Interviewer: Which surface does the binder cover on this TraR/DksA family transcriptional regulator from Nocardioides?

The target sequence: MPSDVDAHLARLEAARQAQLATLPQSPVDVVAAAHRGAVVRILEQVRAARQRLRAGTYGECAKCGTWIEPARLELRPWLVTCTACAEG

The starting nanobody: QVKLEESGGGLVQAGGSLRLSCAASGSISSIGIMGWFRQAPGKEREFVADIILSSGRTYYADSVKGRFTIYRDNYKNTVYLQMNSLKPEDTAVYYCNAFDTATDYDYWGQGTQVTVSS

In silico complex, binder last:
Amino acid sequence: MPSDVDAHLARLEAARQAQLATLPQSPVDVVAAAHRGAVVRILEQVRAARQRLRAGTYGECAKCGTWIEPARLELRPWLVTCTACAEG
Amino acid sequence: QVKLEESGGGLVQAGGSLRLSCAASGSISSIGIMGWFRQAPGKEREFVADIILSSGRTYYADSVKGRFTIYRDNYKNTVYLQMNSLKPEDTAVYYCNAFDTATDYDYWGQGTQVTVSS
């Protein structure tokens, strides 16, 4: 995908970073901790996808090395595995 | 796959109210969190509110606390954002977001425009 993928990921990264900043740093219970953890995982996915773009490896399956199906990347640009390896 | 359908946007005068709706459909059994983000022209997309579907617990950005309320339909995977005391600063495209906590897939709607005139 072209550079507009990075622009989209950058907007998602900024939004999730701002969301995380509004959440308690010391969650008071298991529900609050699970919520914060989900936001952290989303943010990590977006950051990792941006790193792959910068490194020139975006779109390569992390498990088998083949190209991830373009239609899957259009819908979910953070994916790291092709359909065959999708359990990763 | 999950499809998110937003509705309820429009033009409203400052001080007015709107209610946004987002219906999730498809493979939704493990969607655990739904919420709203917004993006104003020339600004970054920002978090507005979300709700944990199993518990009903809610979280809000400081800029909307006390004015906006997120809630869910008890028997449908639909969430609502009631927006009261609207300000011109709330003008933005509002995006529904759903997070599948089993697969870590993050889904987005196409957005609905909210315009608050002074």
């Amino acid at each position: 995908m072209p550079s507009d993928v990075d622009a989209h990921l950058a907007r998602l990264e900024a939004a999730r970073q701002a969301q995380l900043a509004t959440l308690p740093q010391s969650p008071v219970d298991v529900v609050a901790a699970a919520h914060r953890g989900a936001v952290v995982r989303i943010l990590e996915q977006v950051r990792a996808a941006r790193q792959r773009l910068r490194a020139g490896t975006y779109g390569e399956c992390a498990k088998c090395g083949t190209w991830i199906e373009p239609a899957r990347l259009e819908l979910r640009p953070w994916l790291v595995t092709c359909t065959a390896c999708a359990e990763g | 796959q999950v499809k998110l359908e937003e509705s309820g946007g429009g033009l409203v005068q400052a001080g007015g109210s709107l209610r946004l709706s987002c219906a999730a459909s498809g493979s939704i059994s493990s969607i655990g969190i739904m919420g709203w983000f917004r993006q104003a022209p020339g600004k970054e997309r920002e978090f507005v509110a979300d709700i944990i579907l199993s518990s009903g617990r809610t979280y809000y950005a400081d800029s909307v606390k006390g004015r906006f309320t997120i809630y869910r339909d008890n028997y449908k995977n639909t969430v609502y954002l009631q927006m009261n005391s609207l300000k011109p600063e709330d003008t933005a495209v509002y995006y529904c977001n759903a997070f599948d906590t089993a697969t870590d897939y993050d889904y987005w709607g196409q957005g609905t425009q909210v315009t608050v005139s002074s």

Designer: Mainly two helices and nearby loops, where arginines border nonpolar patches. All structures and binding effects here are computed predictions, not measurements. Numbering runs sequentially along each chain, and mutations are always in the nanobody.

Interviewer: In CDR3, D104 forms a salt bridge with target R41 and a backbone hydrogen bond to Q45. How does D104->W change affinity?

Designer: It probably lowers it sharply, and no reliable pose emerges. Losing the charge pair may go uncompensated in this background.

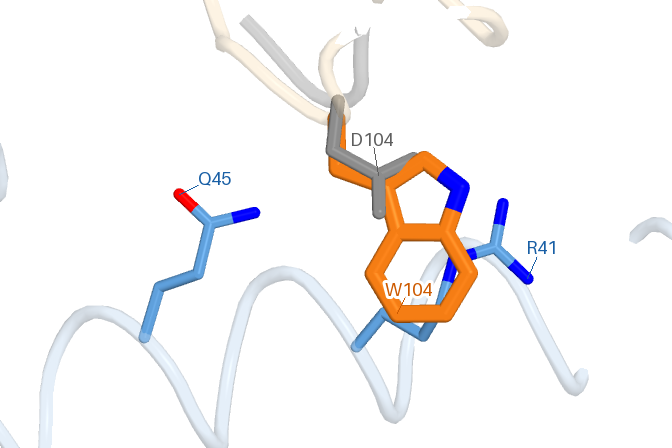
D104->W overlaid on the earlier pose near target R41 and Q45, with the old side chain gray, the new orange and target residues blue. Each close-up shows one of several predicted models, with close polar atoms joined by dashes; a bond that most other predictions lack is treated as absent in the text.

Interviewer: Y59 in CDR2 rests against target L23 and H35. What is the consequence of Y59->W?

Designer: Enhanced binding is predicted, so this becomes the working design. Tryptophan keeps both contacts and adds target A32, its larger ring presumably covering more nonpolar surface.

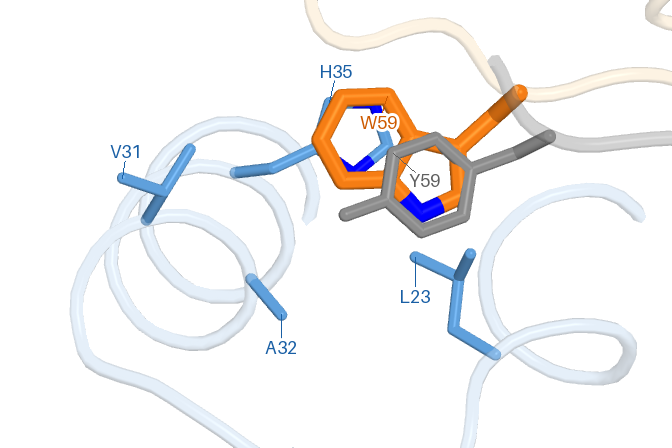
Y59->W beside target L23, A32 and H35.

Interviewer: R57 in CDR2 pairs with target D29, D104 with R41, and Y105 lies against target R76 and L79. Is the target held less tightly after R57->Y + D104->K + Y105->M?

Designer: Yes, far less in the prediction, with no dependable pose. Removing two salt bridges and putting lysine near R41 could both hurt, though their effects can't be separated.

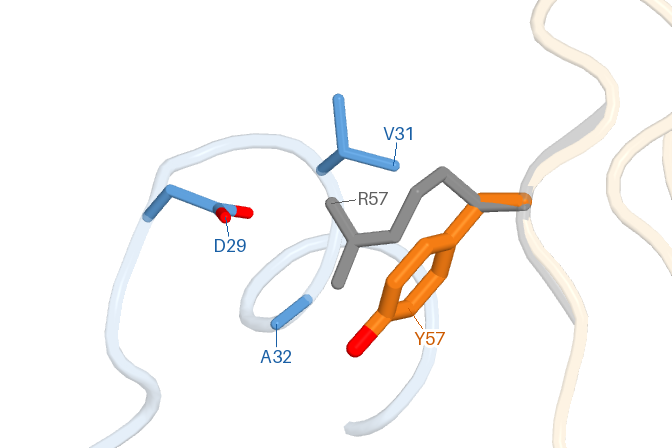
R57->Y overlaid on the earlier pose near target D29 and V31.

Interviewer: D106 in CDR3 makes a salt bridge with target R16 and touches I42 and W78. What does D106->S do to affinity?

Designer: It lowers predicted affinity greatly. Serine only grazes those residues, and contacts with target A15 and R76 also disappear. The charge pair likely anchors the loop.

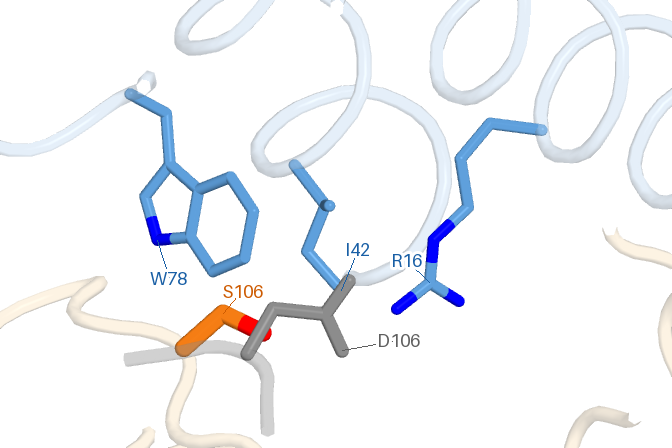
D106->S beside target R16, I42 and W78.

Interviewer: In CDR3, T103 has no steady contact, Y105 touches target R76 and L79, and Y107 hydrogen-bonds to R76. Is T103->K + Y105->M + Y107->M worth keeping?

Designer: Yes, modelled binding improves, and all three join the working design. K103 still lacks a steady partner, M105 brushes target W78, and M107 lies against R76. Framework R45 gains target L12, but the contacts don't clearly explain the improvement.

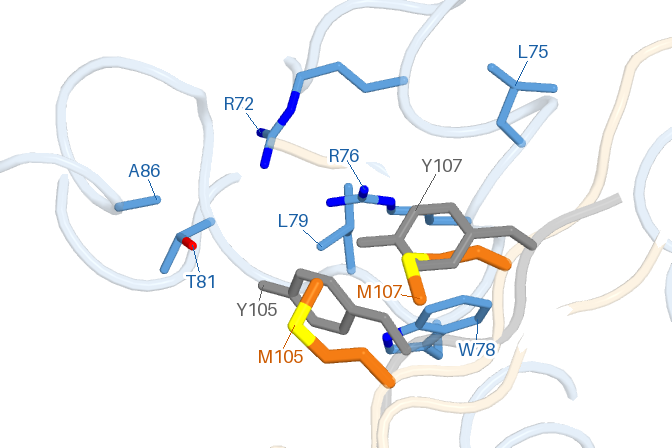
Y105->M + Y107->M near target R76, W78 and L79.

Interviewer: I33 in CDR1 only skims target H35 and A38, while D104 still pairs with R41. With I33->F + D104->W, is binding predicted to drop?

Designer: No, it's predicted to rise, and both are carried forward. The pose shifts: F33 settles against H35, while W104 packs against target A38, R41, I42 and W78 and hydrogen-bonds to Q45. That broad packing may repay the lost salt bridge. The same tryptophan fares badly in the starting nanobody, so its value seems to depend on the other mutations.

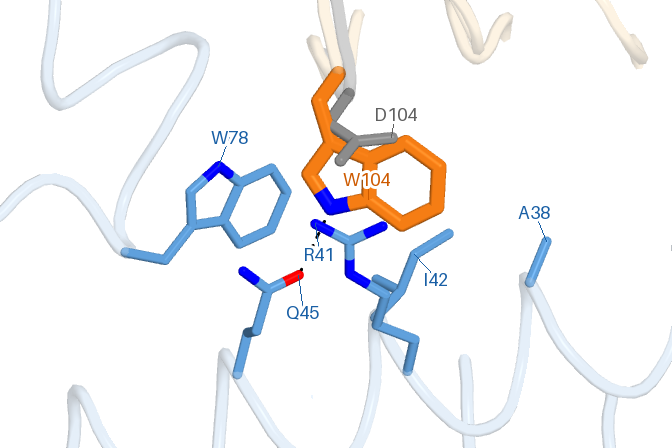
D104->W near target A38, R41, I42, Q45 and W78, with the old binder overlaid on the new pose.

Interviewer: F33 now touches target H35, and D106 pairs with target R16 and shares a backbone hydrogen bond with L75. How does F33->W + D106->E change affinity?

Designer: It probably lowers it. Yet W33 adds target A38, V39 and I42, and E106 keeps both bonds while reaching L12. The contacts don't explain the decline, and neither mutation can be blamed individually.

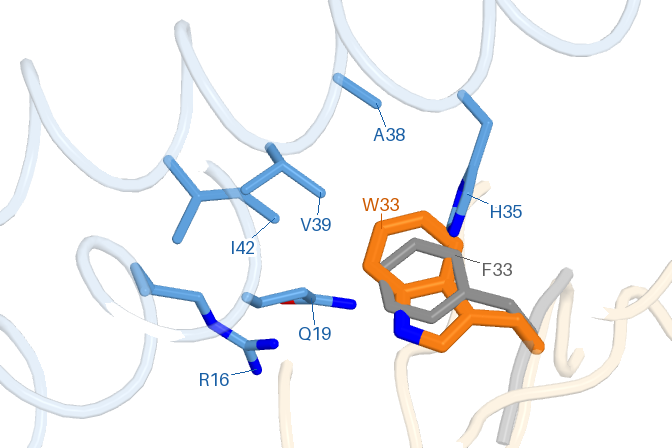
F33->W beside target H35, A38, V39 and I42.

Interviewer: W104 spans target A38, R41, I42 and W78 and bonds to Q45. What follows from W104->Y?

Designer: Much weaker predicted binding. Tyrosine hydrogen-bonds to R41's backbone and still engages Q45, but loses A38, I42 and W78. Neighbouring CDR3 contacts go too. The broader indole ring apparently fills this nonpolar patch better.

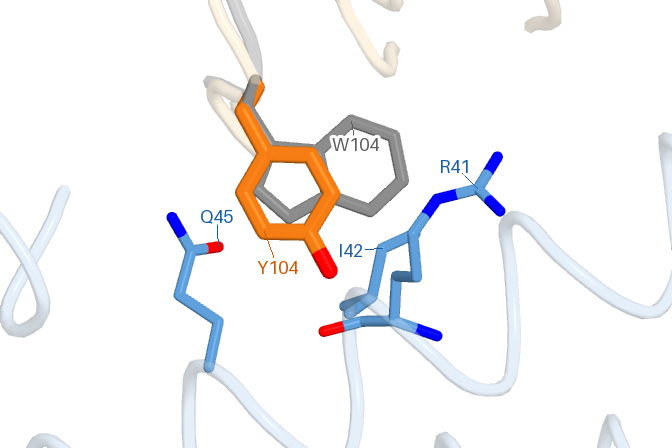
W104->Y near target R41, I42 and Q45, with the old binder overlaid on the new pose.

Interviewer: Given F33's contact with target H35, does F33->G loosen binding?

Designer: Yes, markedly in the prediction, leaving the pose uncertain. Glycine removes the ring packing and may make CDR1 too flexible.

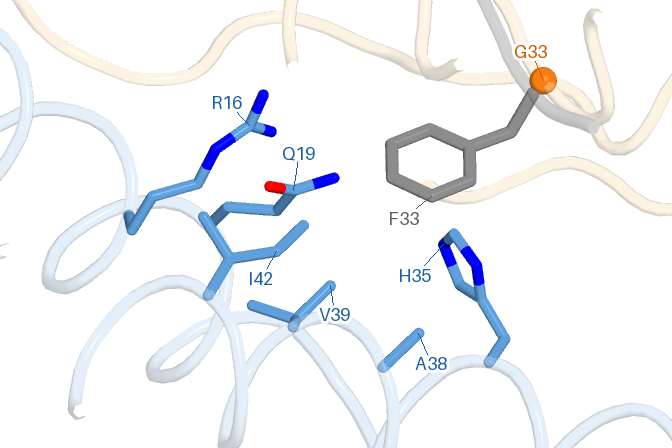
F33->G overlaid on the earlier pose near target H35.

Interviewer: F33 meets target H35, and M105 now lies against target L75 and R76. What does F33->Q + M105->D do?

Designer: It cuts expected affinity steeply, with no convincing placement. Both substitute polar groups for nonpolar packing, so either could be responsible.

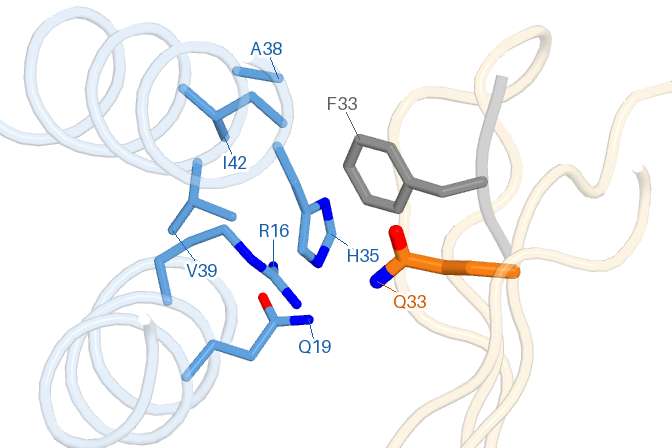
F33->Q near target H35, A38 and V39.

Interviewer: In CDR2, I52 touches target H35 and S55 grazes V31, while CDR3's D106 pairs with target R16. Is I52->D + S55->N + D106->T worth adopting?

Designer: No, predicted binding declines greatly, and the pose is unresolved. Threonine, like serine, cannot form the R16 salt bridge, though losing isoleucine's packing could also contribute.

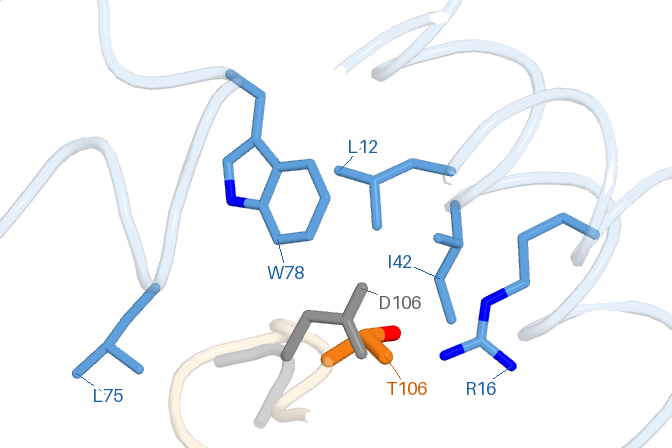
D106->T overlaid on the earlier pose near target R16 and L75.

Interviewer: Take F33, against target H35, and M105, against target L75 and R76. With F33->V + M105->R, is binding predicted to drop?

Designer: Yes, a long way, without a trustworthy pose. Valine may be too short to replace the ring, and the new arginine may repel R76.

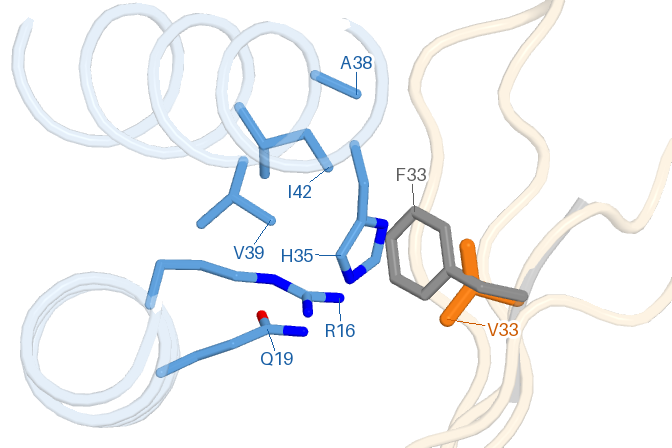
F33->V overlaid on the earlier pose near target H35.

Interviewer: F99 in CDR3 packs against target I42 and W78. How does F99->I change affinity?

Designer: It probably lowers it greatly. Isoleucine retains I42 but loses W78, and W104's bond to target Q45 disappears, although F33 gains target A38 and V39. Nonpolar character alone seems insufficient without the ring's reach.

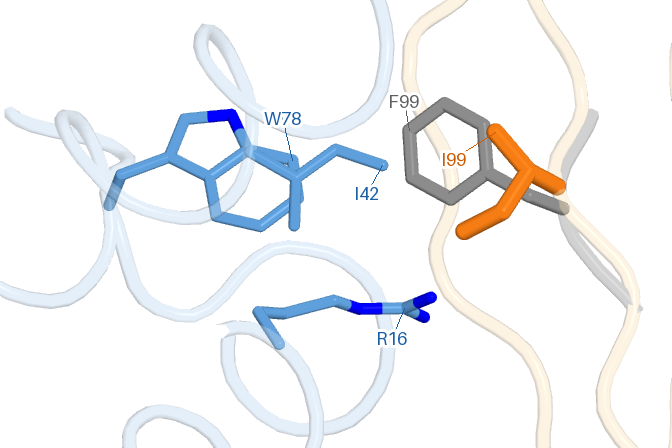
F99->I beside target I42 and W78.

Interviewer: K103 now makes a backbone hydrogen bond to target R76. What is the consequence of K103->E?

Designer: Greatly reduced binding is predicted. Glutamate keeps that bond and adds a salt bridge to R76, but W104 loses target A38 and its bond to Q45. The new pairing may pull the loop out of position.

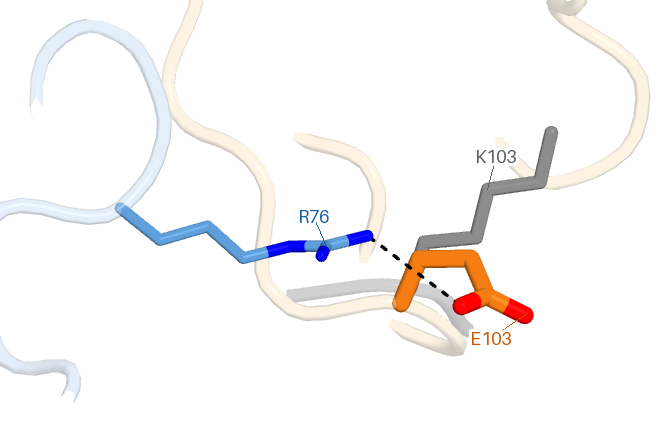
K103->E beside target R76.

Interviewer: S55 skims target V31, R57 pairs with D29, and F99 touches I42 and W78. Is binding looser after S55->Y + R57->K + F99->R?

Designer: Yes, the predicted loss is large, and no pose is credible. Placing arginine in a nonpolar patch near target R16 is a plausible cause, though it isn't tested alone.

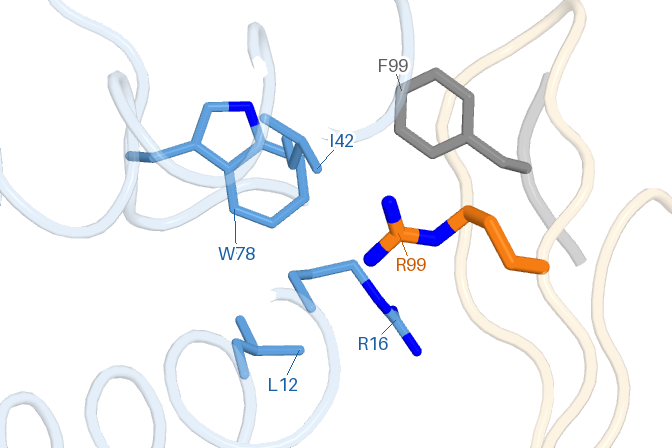
F99->R near target R16, I42 and W78.

Interviewer: I52 packs against target H35. What does I52->T do to affinity?

Designer: It lowers it substantially in the prediction. Threonine scarcely reaches H35, framework F37 loses target Q19, and W104 loses target A38 and its bond to Q45. A smaller, more polar residue here may unsettle the wider interface.

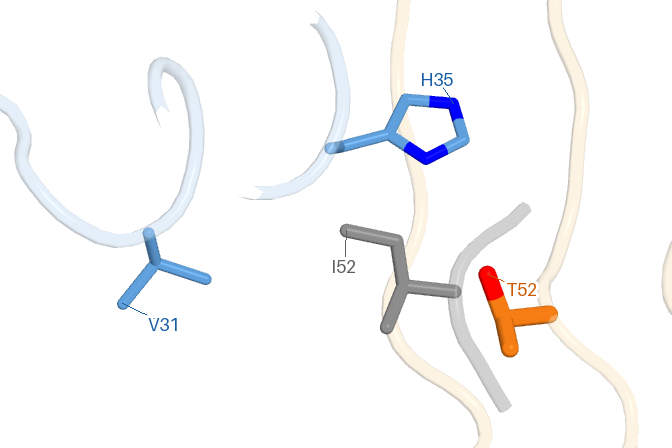
I52->T near target V31 and H35.

Interviewer: Which design comes out best overall?

Designer: The one carrying I33->F + Y59->W + T103->K + D104->W + Y105->M + Y107->M. It is predicted to bind far better than the start, with a confidently modelled interface.

Its sequence: QVKLEESGGGLVQAGGSLRLSCAASGSISSIGFMGWFRQAPGKEREFVADIILSSGRTWYADSVKGRFTIYRDNYKNTVYLQMNSLKPEDTAVYYCNAFDTAKWMDMWGQGTQVTVSS

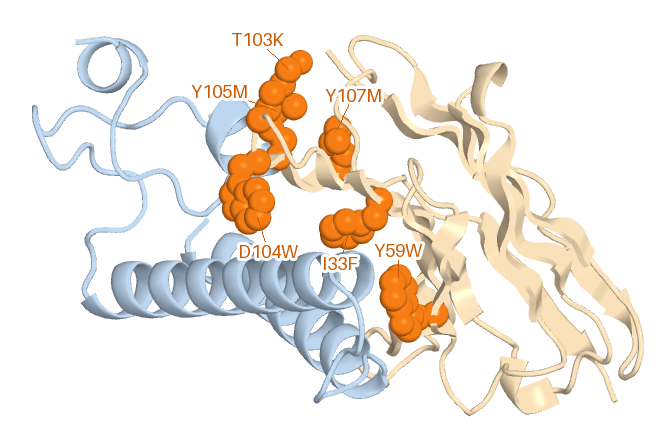
The final complex, with the target pale blue, the binder pale orange and side chains that differ from the start as orange spheres.

Interviewer: What does this target want from a binder?

Designer: The predictions favor nonpolar packing around two sites. Target H35 is surrounded by the binder's F33, I52 and W59, with D50 hydrogen-bonding to it and to Q19. Target I42 and W78 suit large aromatics, the binder's F99 and W104, the latter only alongside the other retained mutations. Binder D106 supplies a negative charge for target R16, R57 pairs with target D29, and framework F37, F47 and W108 cover the first helix.

The predictions disfavor smaller or more polar side chains at binder positions 33, 52 and 99, tyrosine at 104, a neutral residue at 106 and glutamate at 103. Added contacts don't guarantee better predicted binding, especially when they come at the expense of W104's fit.